# Mutations in a minibinder designed against dTTP/UTP pyrophosphatase

The target is dTTP/UTP pyrophosphatase from Bacillota.

Target sequence: MAEPRLILASGSPRRRELLAGLGLSFRVVTSAAEEQVELPDADSDPVGHAVAAALAKAGDVGRNFPECLVIGADTVVFIHGKAFGKPCDPAQARAMLAELTGRDHFVVTGLAVGRLGDGRWTTGHEVTRVWMRQACSEEIDDYVRTGEPMDKAGAYAIQGKGSTLVERIEGCYFGVVGLPLARLARMLREYGVMVLGAGAGGSGADESCAIQPDHKGSAP

Starting binder: PSLPMRQLVVPILILVKIFLKAGASPAEARRLGFENFDRMAGQMDQPDSQKRLARRELRKRISRLLQ

Backbone model:
Amino acid sequence: MAEPRLILASGSPRRRELLAGLGLSFRVVTSAAEEQVELPDADSDPVGHAVAAALAKAGDVGRNFPECLVIGADTVVFIHGKAFGKPCDPAQARAMLAELTGRDHFVVTGLAVGRLGDGRWTTGHEVTRVWMRQACSEEIDDYVRTGEPMDKAGAYAIQGKGSTLVERIEGCYFGVVGLPLARLARMLREYGVMVLGAGAGGSGADESCAIQPDHKGSAP
Amino acid sequence: PSLPMRQLVVPILILVKIFLKAGASPAEARRLGFENFDRMAGQMDQPDSQKRLARRELRKRISRLLQ
């Protein structure tokens, strides 16, 4: 039985669940390489930061698996010229939520896909605007006490109990969760990994429009 | 929303460092860096003048990186 040649370079349970929902076979291998490289300043360039961090993680994993296609992702919550990562402690989670509730903000998720053995990499991103309702300090404290905020950029999840804080979004829901599936599916087609169609799960077909941009009229 | 062409420069510099760590020579890492830039930039709906400006900036940054 061959090992999957697709790797998710993320420890996020949410990204794992989203990717698994596409029916792809993959491994999870994590990296903290974004902590070891100089990234664009997230406050002034949240998109550049998210893309560069995604690439740093995927590229580092790819060094040990040069034959595998590697997916990296990074999510930044951005409000008032300031980027929020994962809270370090509950007090920081409360502070983040106090800033986010009652107004809108942006969620930026960067993506990187590549195979080191081919020397080929691709990047992408999604930006989603999110509106949160007002919440009093007691309600914020109750949410933080659930523990749900602690492994999430901006100290909230649009899924789970944090869903009760989100009024509406404009953009990609899956980008807010942490893995923008529509963009990822397009990027994966460039490498012959097909979510839809015959041979789903990475049995590349020559008729992939992502590999050959010429339109032949036989592909959807 | 479209990504400005110059925002590819830092990701490509990260790639060059990754190739070096994987054992590529400086010349090979430079070549792969430009190949990835050209392919990614070619997939963007941006004017050729912006592609050329970003490529010029990338050349300068890679040269400093490899000194």

All structures and outcomes described here are computational predictions, and none is measured.

## 1. Gln43→Arg

Gln43, in the binder's second helix, hydrogen-bonds to target Glu190. With arginine here, predicted association is favored over the starting design, and this mutant becomes the baseline, the best design so far. Arg43 forms a salt bridge with Glu190 but lies near the like-charged target Arg120, while binder Met40 gains contact with target Thr123. Either new contact may contribute, so the gain cannot be assigned to charge alone.

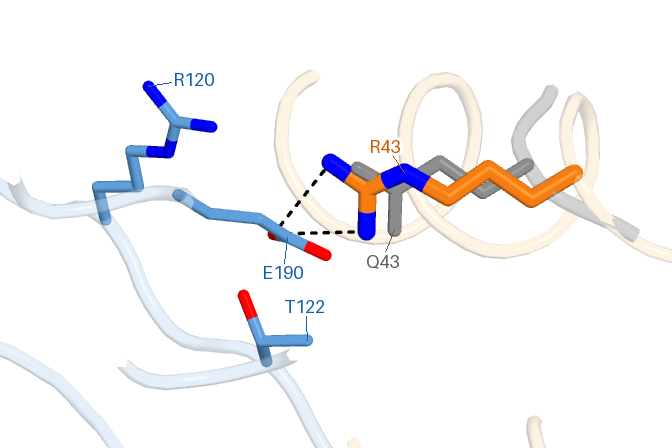
Gln43→Arg beside target Arg120, Thr122 and Glu190, with the old side chain gray, the new one orange and target residues blue. Only one of the repeated predictions is pictured each time, with dashes for its possible hydrogen bonds; only those that persist from model to model count as bonds in the text.

## 2. Leu3→Arg

Leu3, early in the binder's first helix, only grazes target Asp45. The predicted effect of Leu3→Arg on binding is neutral, and leucine stays. Arg3 brushes target Ser44 and Asp45 without forming a salt bridge, which suggests that the position is too peripheral to matter much.

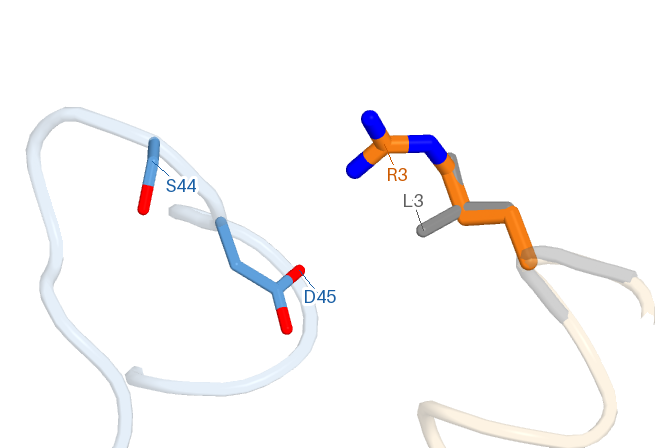
Leu3→Arg with target Ser44 and Asp45.

## 3. Ile14→Tyr

Ile14, in the first helix, rests against target Val37, Ala52, Leu55 and Ala56. The modelled interface with tyrosine is worse than the baseline's. Tyr14 keeps Val37 and Ala52 but trades Leu55 and Ala56 for the target loop at Glu38 and Pro40, hydrogen-bonding to the Glu38 backbone. Binder Gln7 also loses its hydrogen bond to target Asp45. The ring probably fits this nonpolar patch less well than isoleucine does.

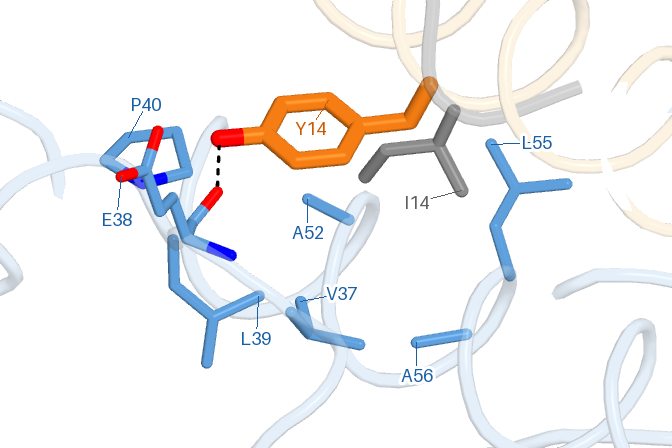
Ile14→Tyr among target Val37, Glu38, Pro40, Ala52, Leu55 and Ala56.

## 4. Asn36→Ile

Asn36, in the second helix, hydrogen-bonds to the backbone of target strand residues Gly119 and Trp121. For the Asn36→Ile mutant, predicted affinity falls far below the baseline. No reliable binding arrangement emerges. Isoleucine has no side-chain donor or acceptor, so the likely cost is the loss of those hydrogen bonds.

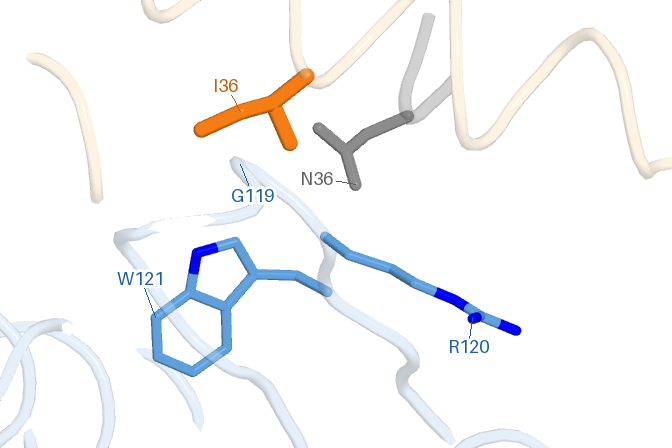
Asn36→Ile with target Gly119, Arg120 and Trp121.

## 5. Asn36→Glu

This mutation replaces the same strand-bonding amide with a carboxylate. Affinity is expected to decrease sharply, and the binder's placement is again uncertain. Glutamate is longer than asparagine and, when charged, can only accept hydrogen bonds, so polarity alone appears insufficient.

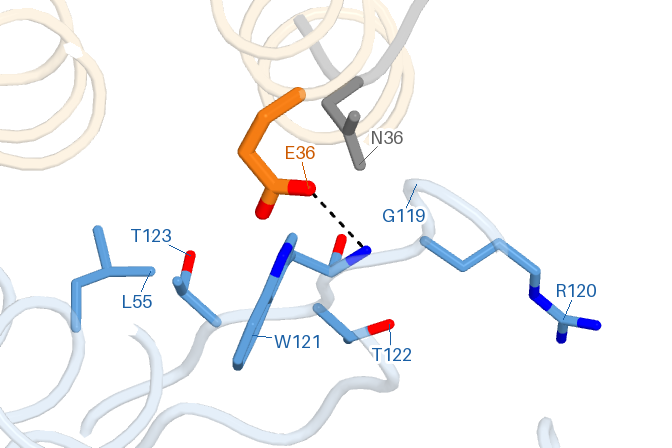
Asn36→Glu near target Leu55 and Gly119 through Thr123.

## 6. Ile18→Ala

Ile18, in the first helix, lies against target Gly59 and Arg63. Computationally, the alanine mutant binds far less favorably than the baseline. Ala18 makes only marginal contact with target Gly59, Arg63 and Leu116, and binder Phe19 loses its packing against target Trp121. Glycine leaves room on the target helix that a methyl group is probably too small to fill.

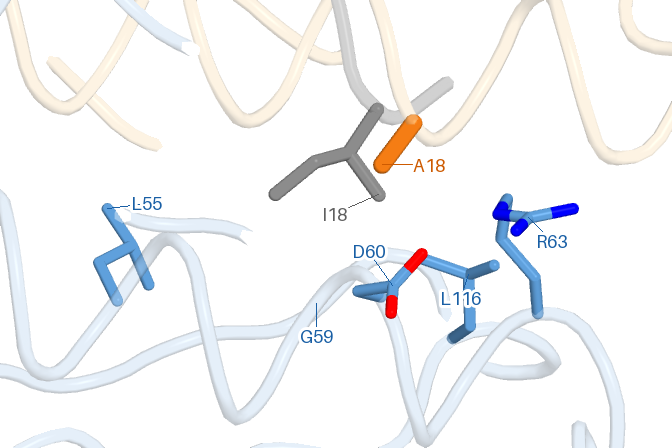
Ile18→Ala facing target Leu55, Gly59, Arg63 and Leu116.

## 7. Arg43→Lys

Binder Arg43 pairs with target Glu190, close to target Arg120. With lysine, predicted association is on par with the baseline, which is retained. Lys43 reproduces both the salt bridge and the nearness to Arg120, as might be expected of another long, positive side chain.

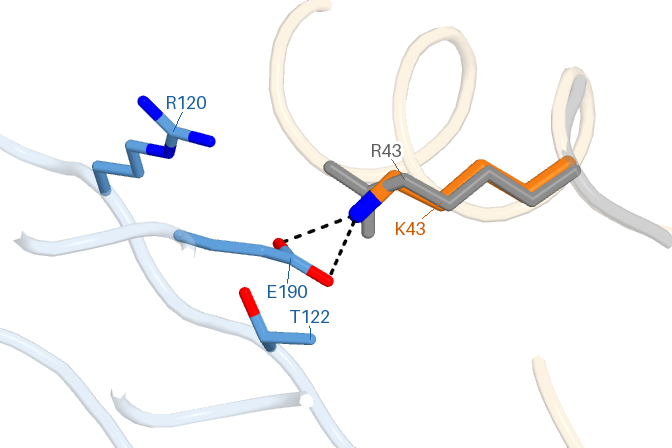
Arg43→Lys with target Arg120, Thr122 and Glu190.

## 8. Arg43→His

Here histidine replaces the binder arginine that pairs with target Glu190. The computed effect on binding is neutral, and arginine stays. His43 makes no consistent contact with the target. The salt bridge therefore seems dispensable, perhaps because repulsion from target Arg120 offsets part of its benefit.

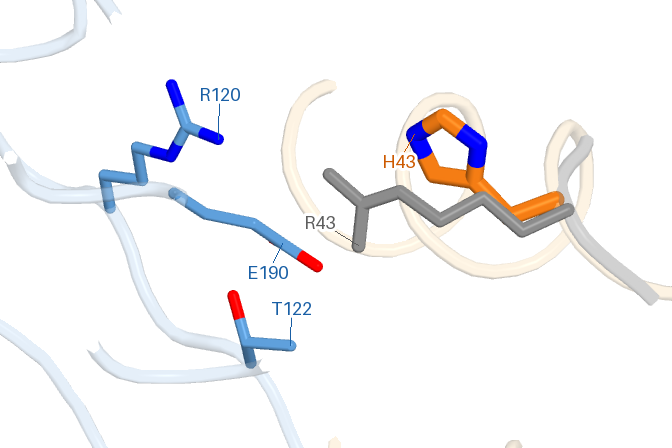
Arg43→His with target Arg120, Thr122 and Glu190.

## 9. Asn36→Met

Methionine replaces the binder asparagine that bonds to the backbone of target Gly119 and Trp121. The modelled interface is far worse than the baseline's, and no dependable complex is obtained. A flexible nonpolar chain fares as poorly as isoleucine and glutamate, which points to a need for the short amide itself.

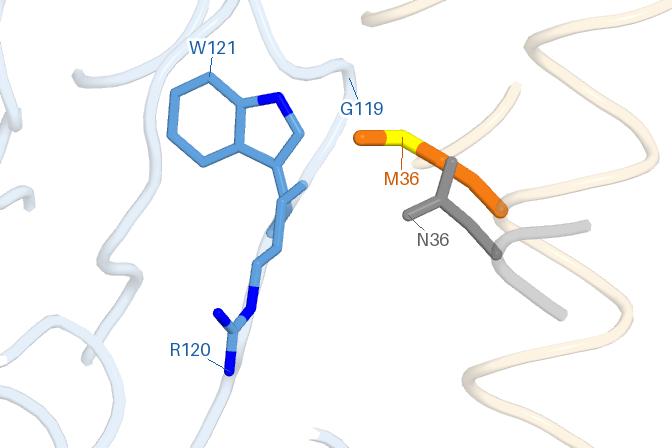
Asn36→Met with target Gly119, Arg120 and Trp121.

## 10. Val10→Trp

Val10, in the first helix, touches Pro40 in a target loop. For the tryptophan mutant, predicted affinity falls. Trp10 spreads over target Glu38, Leu39 and Pro40, but the binder loses the hydrogen bond from Gln7 to target Asp45 and the packing of Met40 against target Trp121. The added bulk may shift the binder enough to outweigh the wider local contact.

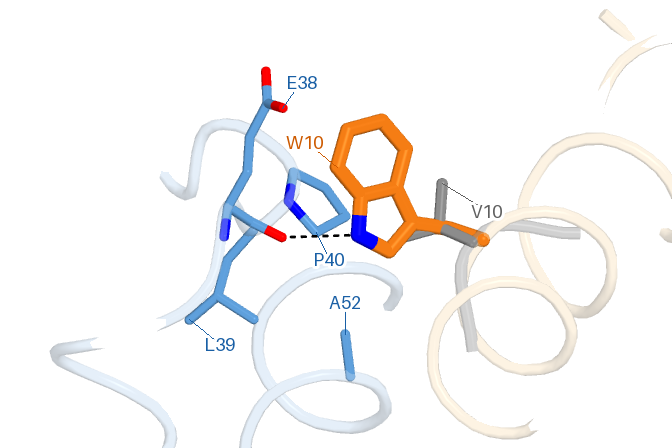
Val10→Trp beside target Glu38, Leu39, Pro40 and Ala52.

## 11. Ala22→Val

Ala22, in the first helix, lightly touches target Arg63 and Leu116. With valine, affinity is expected to decrease greatly. The binder docks differently, with Val22 against target Leu55, Gly59 and Trp121 and its backbone hydrogen-bonded to Trp121. The original arrangement may lack room for a branched side chain here.

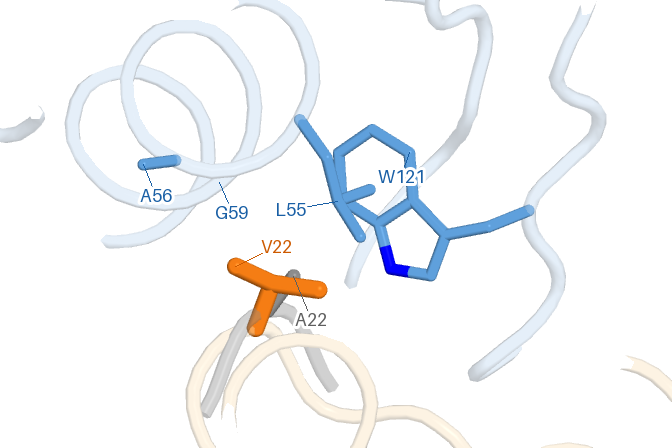
Ala22→Val with target Leu55, Ala56, Gly59 and Trp121, the old binder superimposed on the new pose.

## 12. Pro11→Gln

Pro11, in the first helix, contacts target Val51. Computationally, the glutamine mutant binds more favorably, and it becomes the baseline, carrying Arg43 forward. Gln11 keeps Val51, extends to target Leu55 and Thr123, and hydrogen-bonds to Thr123. This reach from the target's helix to its strand plausibly outweighs contacts lost by binder Gln7, Ile18 and Met40. Removing a proline may also steady the binder's helix.

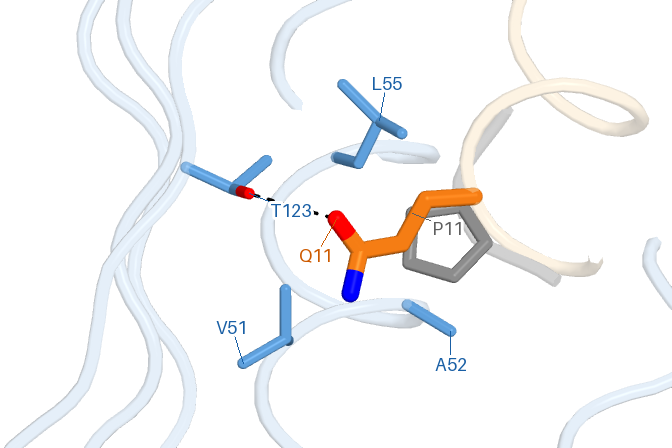
Pro11→Gln among target Val51, Ala52, Leu55 and Thr123.

## 13. Ile14→Phe

Binder Ile14 still covers target Val37, Ala52, Leu55 and Ala56. With phenylalanine, predicted association is disfavored relative to the baseline. Phe14 contacts Val37, Leu39 and Ala52, and binder Val10 loses target Pro40. Like tyrosine, it gives up Leu55 and Ala56, suggesting that the aromatic shape is the difficulty, with or without a hydroxyl.

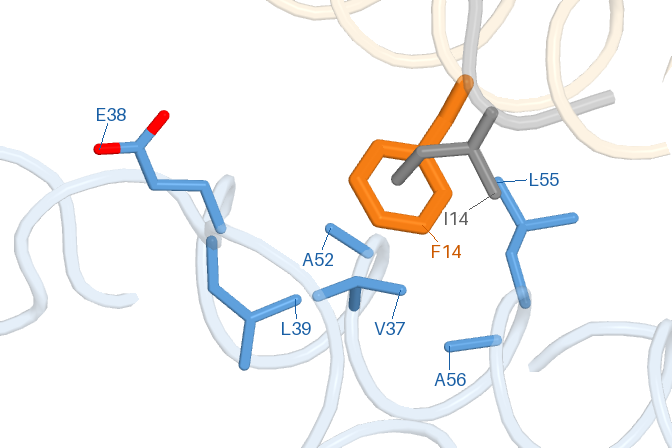
Ile14→Phe among target Val37, Leu39, Ala52, Leu55 and Ala56.

## 14. Arg39→Met

Arg39, in the second helix, lies against target Arg120 despite their like charges. The predicted effect of methionine is neutral, so Arg39 is kept. Met39 preserves that packing without the charge, and binder Met40 regains target Thr123. Contact along the side chain may matter more here than the charge at its tip.

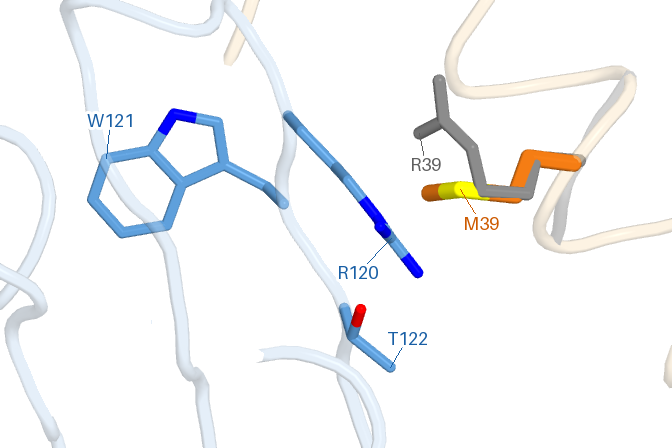
Arg39→Met with target Arg120, Trp121 and Thr122.

## 15. Ile14→Glu

Glutamate replaces the binder isoleucine seated on target Val37, Ala52, Leu55 and Ala56. The modelled interface is worse than the baseline's. Glu14 only skims target Val37, Glu38 and Leu55, and binder Gln7 and Lys21 also lose contacts. A carboxylate is probably a poor match for this nonpolar surface, particularly beside the acidic Glu38.

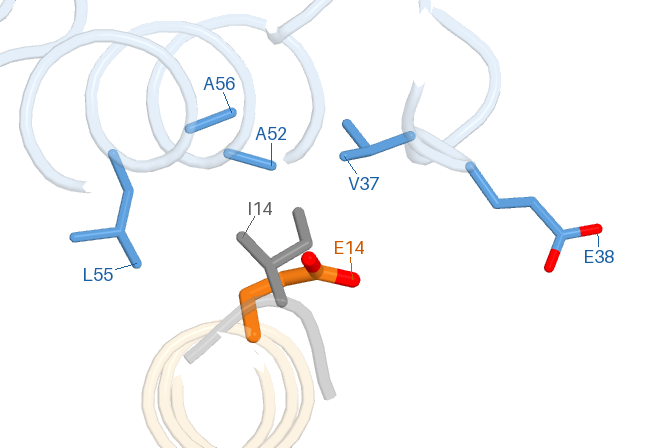
Ile14→Glu near target Val37, Glu38, Ala52, Leu55 and Ala56.

## 16. Arg43→Gln

This mutation restores the starting residue, now alongside binder Gln11, in place of the arginine paired with target Glu190. Predicted affinity stays level, and the baseline is unchanged. Gln43 makes only glancing contact with Glu190 and the target's C-terminal tail. The contacts do not explain why arginine's earlier advantage is absent, but the result agrees with a dispensable salt bridge.

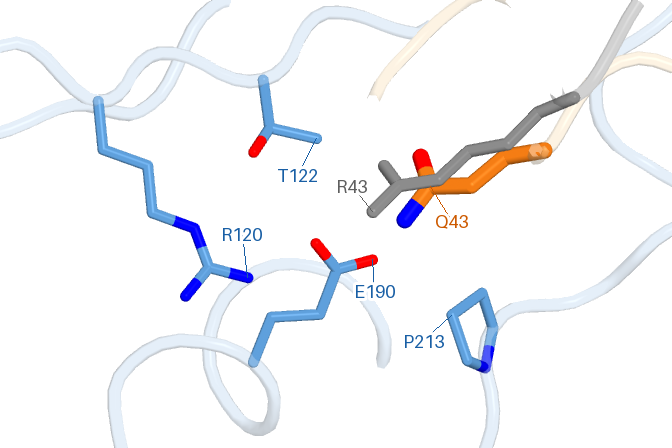
Arg43→Gln with target Arg120, Thr122, Glu190 and Pro213.

## 17. Ile18→Met

In the current baseline, binder Ile18 rests on target Gly59. With methionine, affinity is expected to hold steady, and isoleucine stays. Met18 keeps Gly59 and also reaches target Trp121. Taken with the alanine mutant, this suggests that the site needs nonpolar bulk but tolerates different shapes.

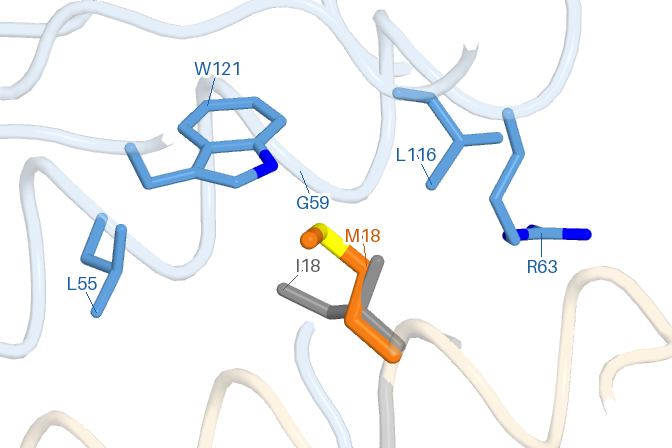
Ile18→Met among target Leu55, Gly59, Arg63, Leu116 and Trp121.

## The best design and what the predictions favor

The best design carries Pro11→Gln + Gln43→Arg. Its interface is modelled with confidence, and its predicted binding is far better than that of the starting design.

Final binder: PSLPMRQLVVQILILVKIFLKAGASPAEARRLGFENFDRMAGRMDQPDSQKRLARRELRKRISRLLQ

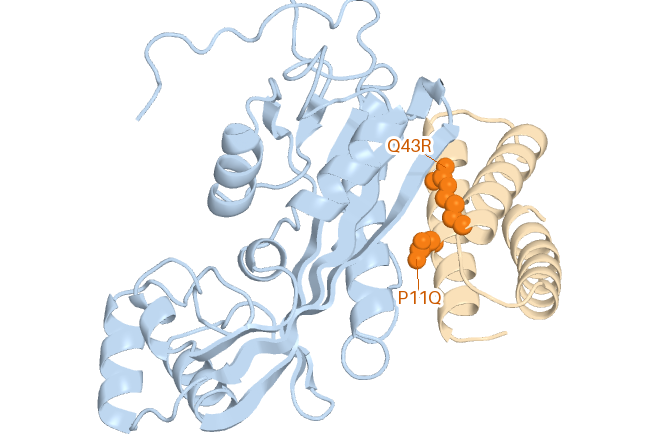
The final complex, with the target pale blue, the binder pale orange and the side chains that differ from the start as orange spheres.

The predictions favor a first helix that lays nonpolar side chains along the target helix from Val51 to Gly59. Binder position 14 does best with isoleucine, and position 18 needs the bulk of isoleucine or methionine. Glutamine at 11 adds packing and a hydrogen bond to target Thr123. Binder Leu15 and Phe19 against target Trp121, and Gln7 bonded to target Asp45, also form part of the interface, although they are not varied here.

In the second helix, the predictions strongly favor Asn36, which bonds to the backbone of the target strand. Positions 39 and 43 are permissive, as is position 3 in the first helix, and a salt bridge to target Glu190 appears optional. The substitutions to avoid are tryptophan at 10, aromatic or acidic residues at 14, alanine at 18, valine at 22, and nonpolar or acidic replacements for Asn36.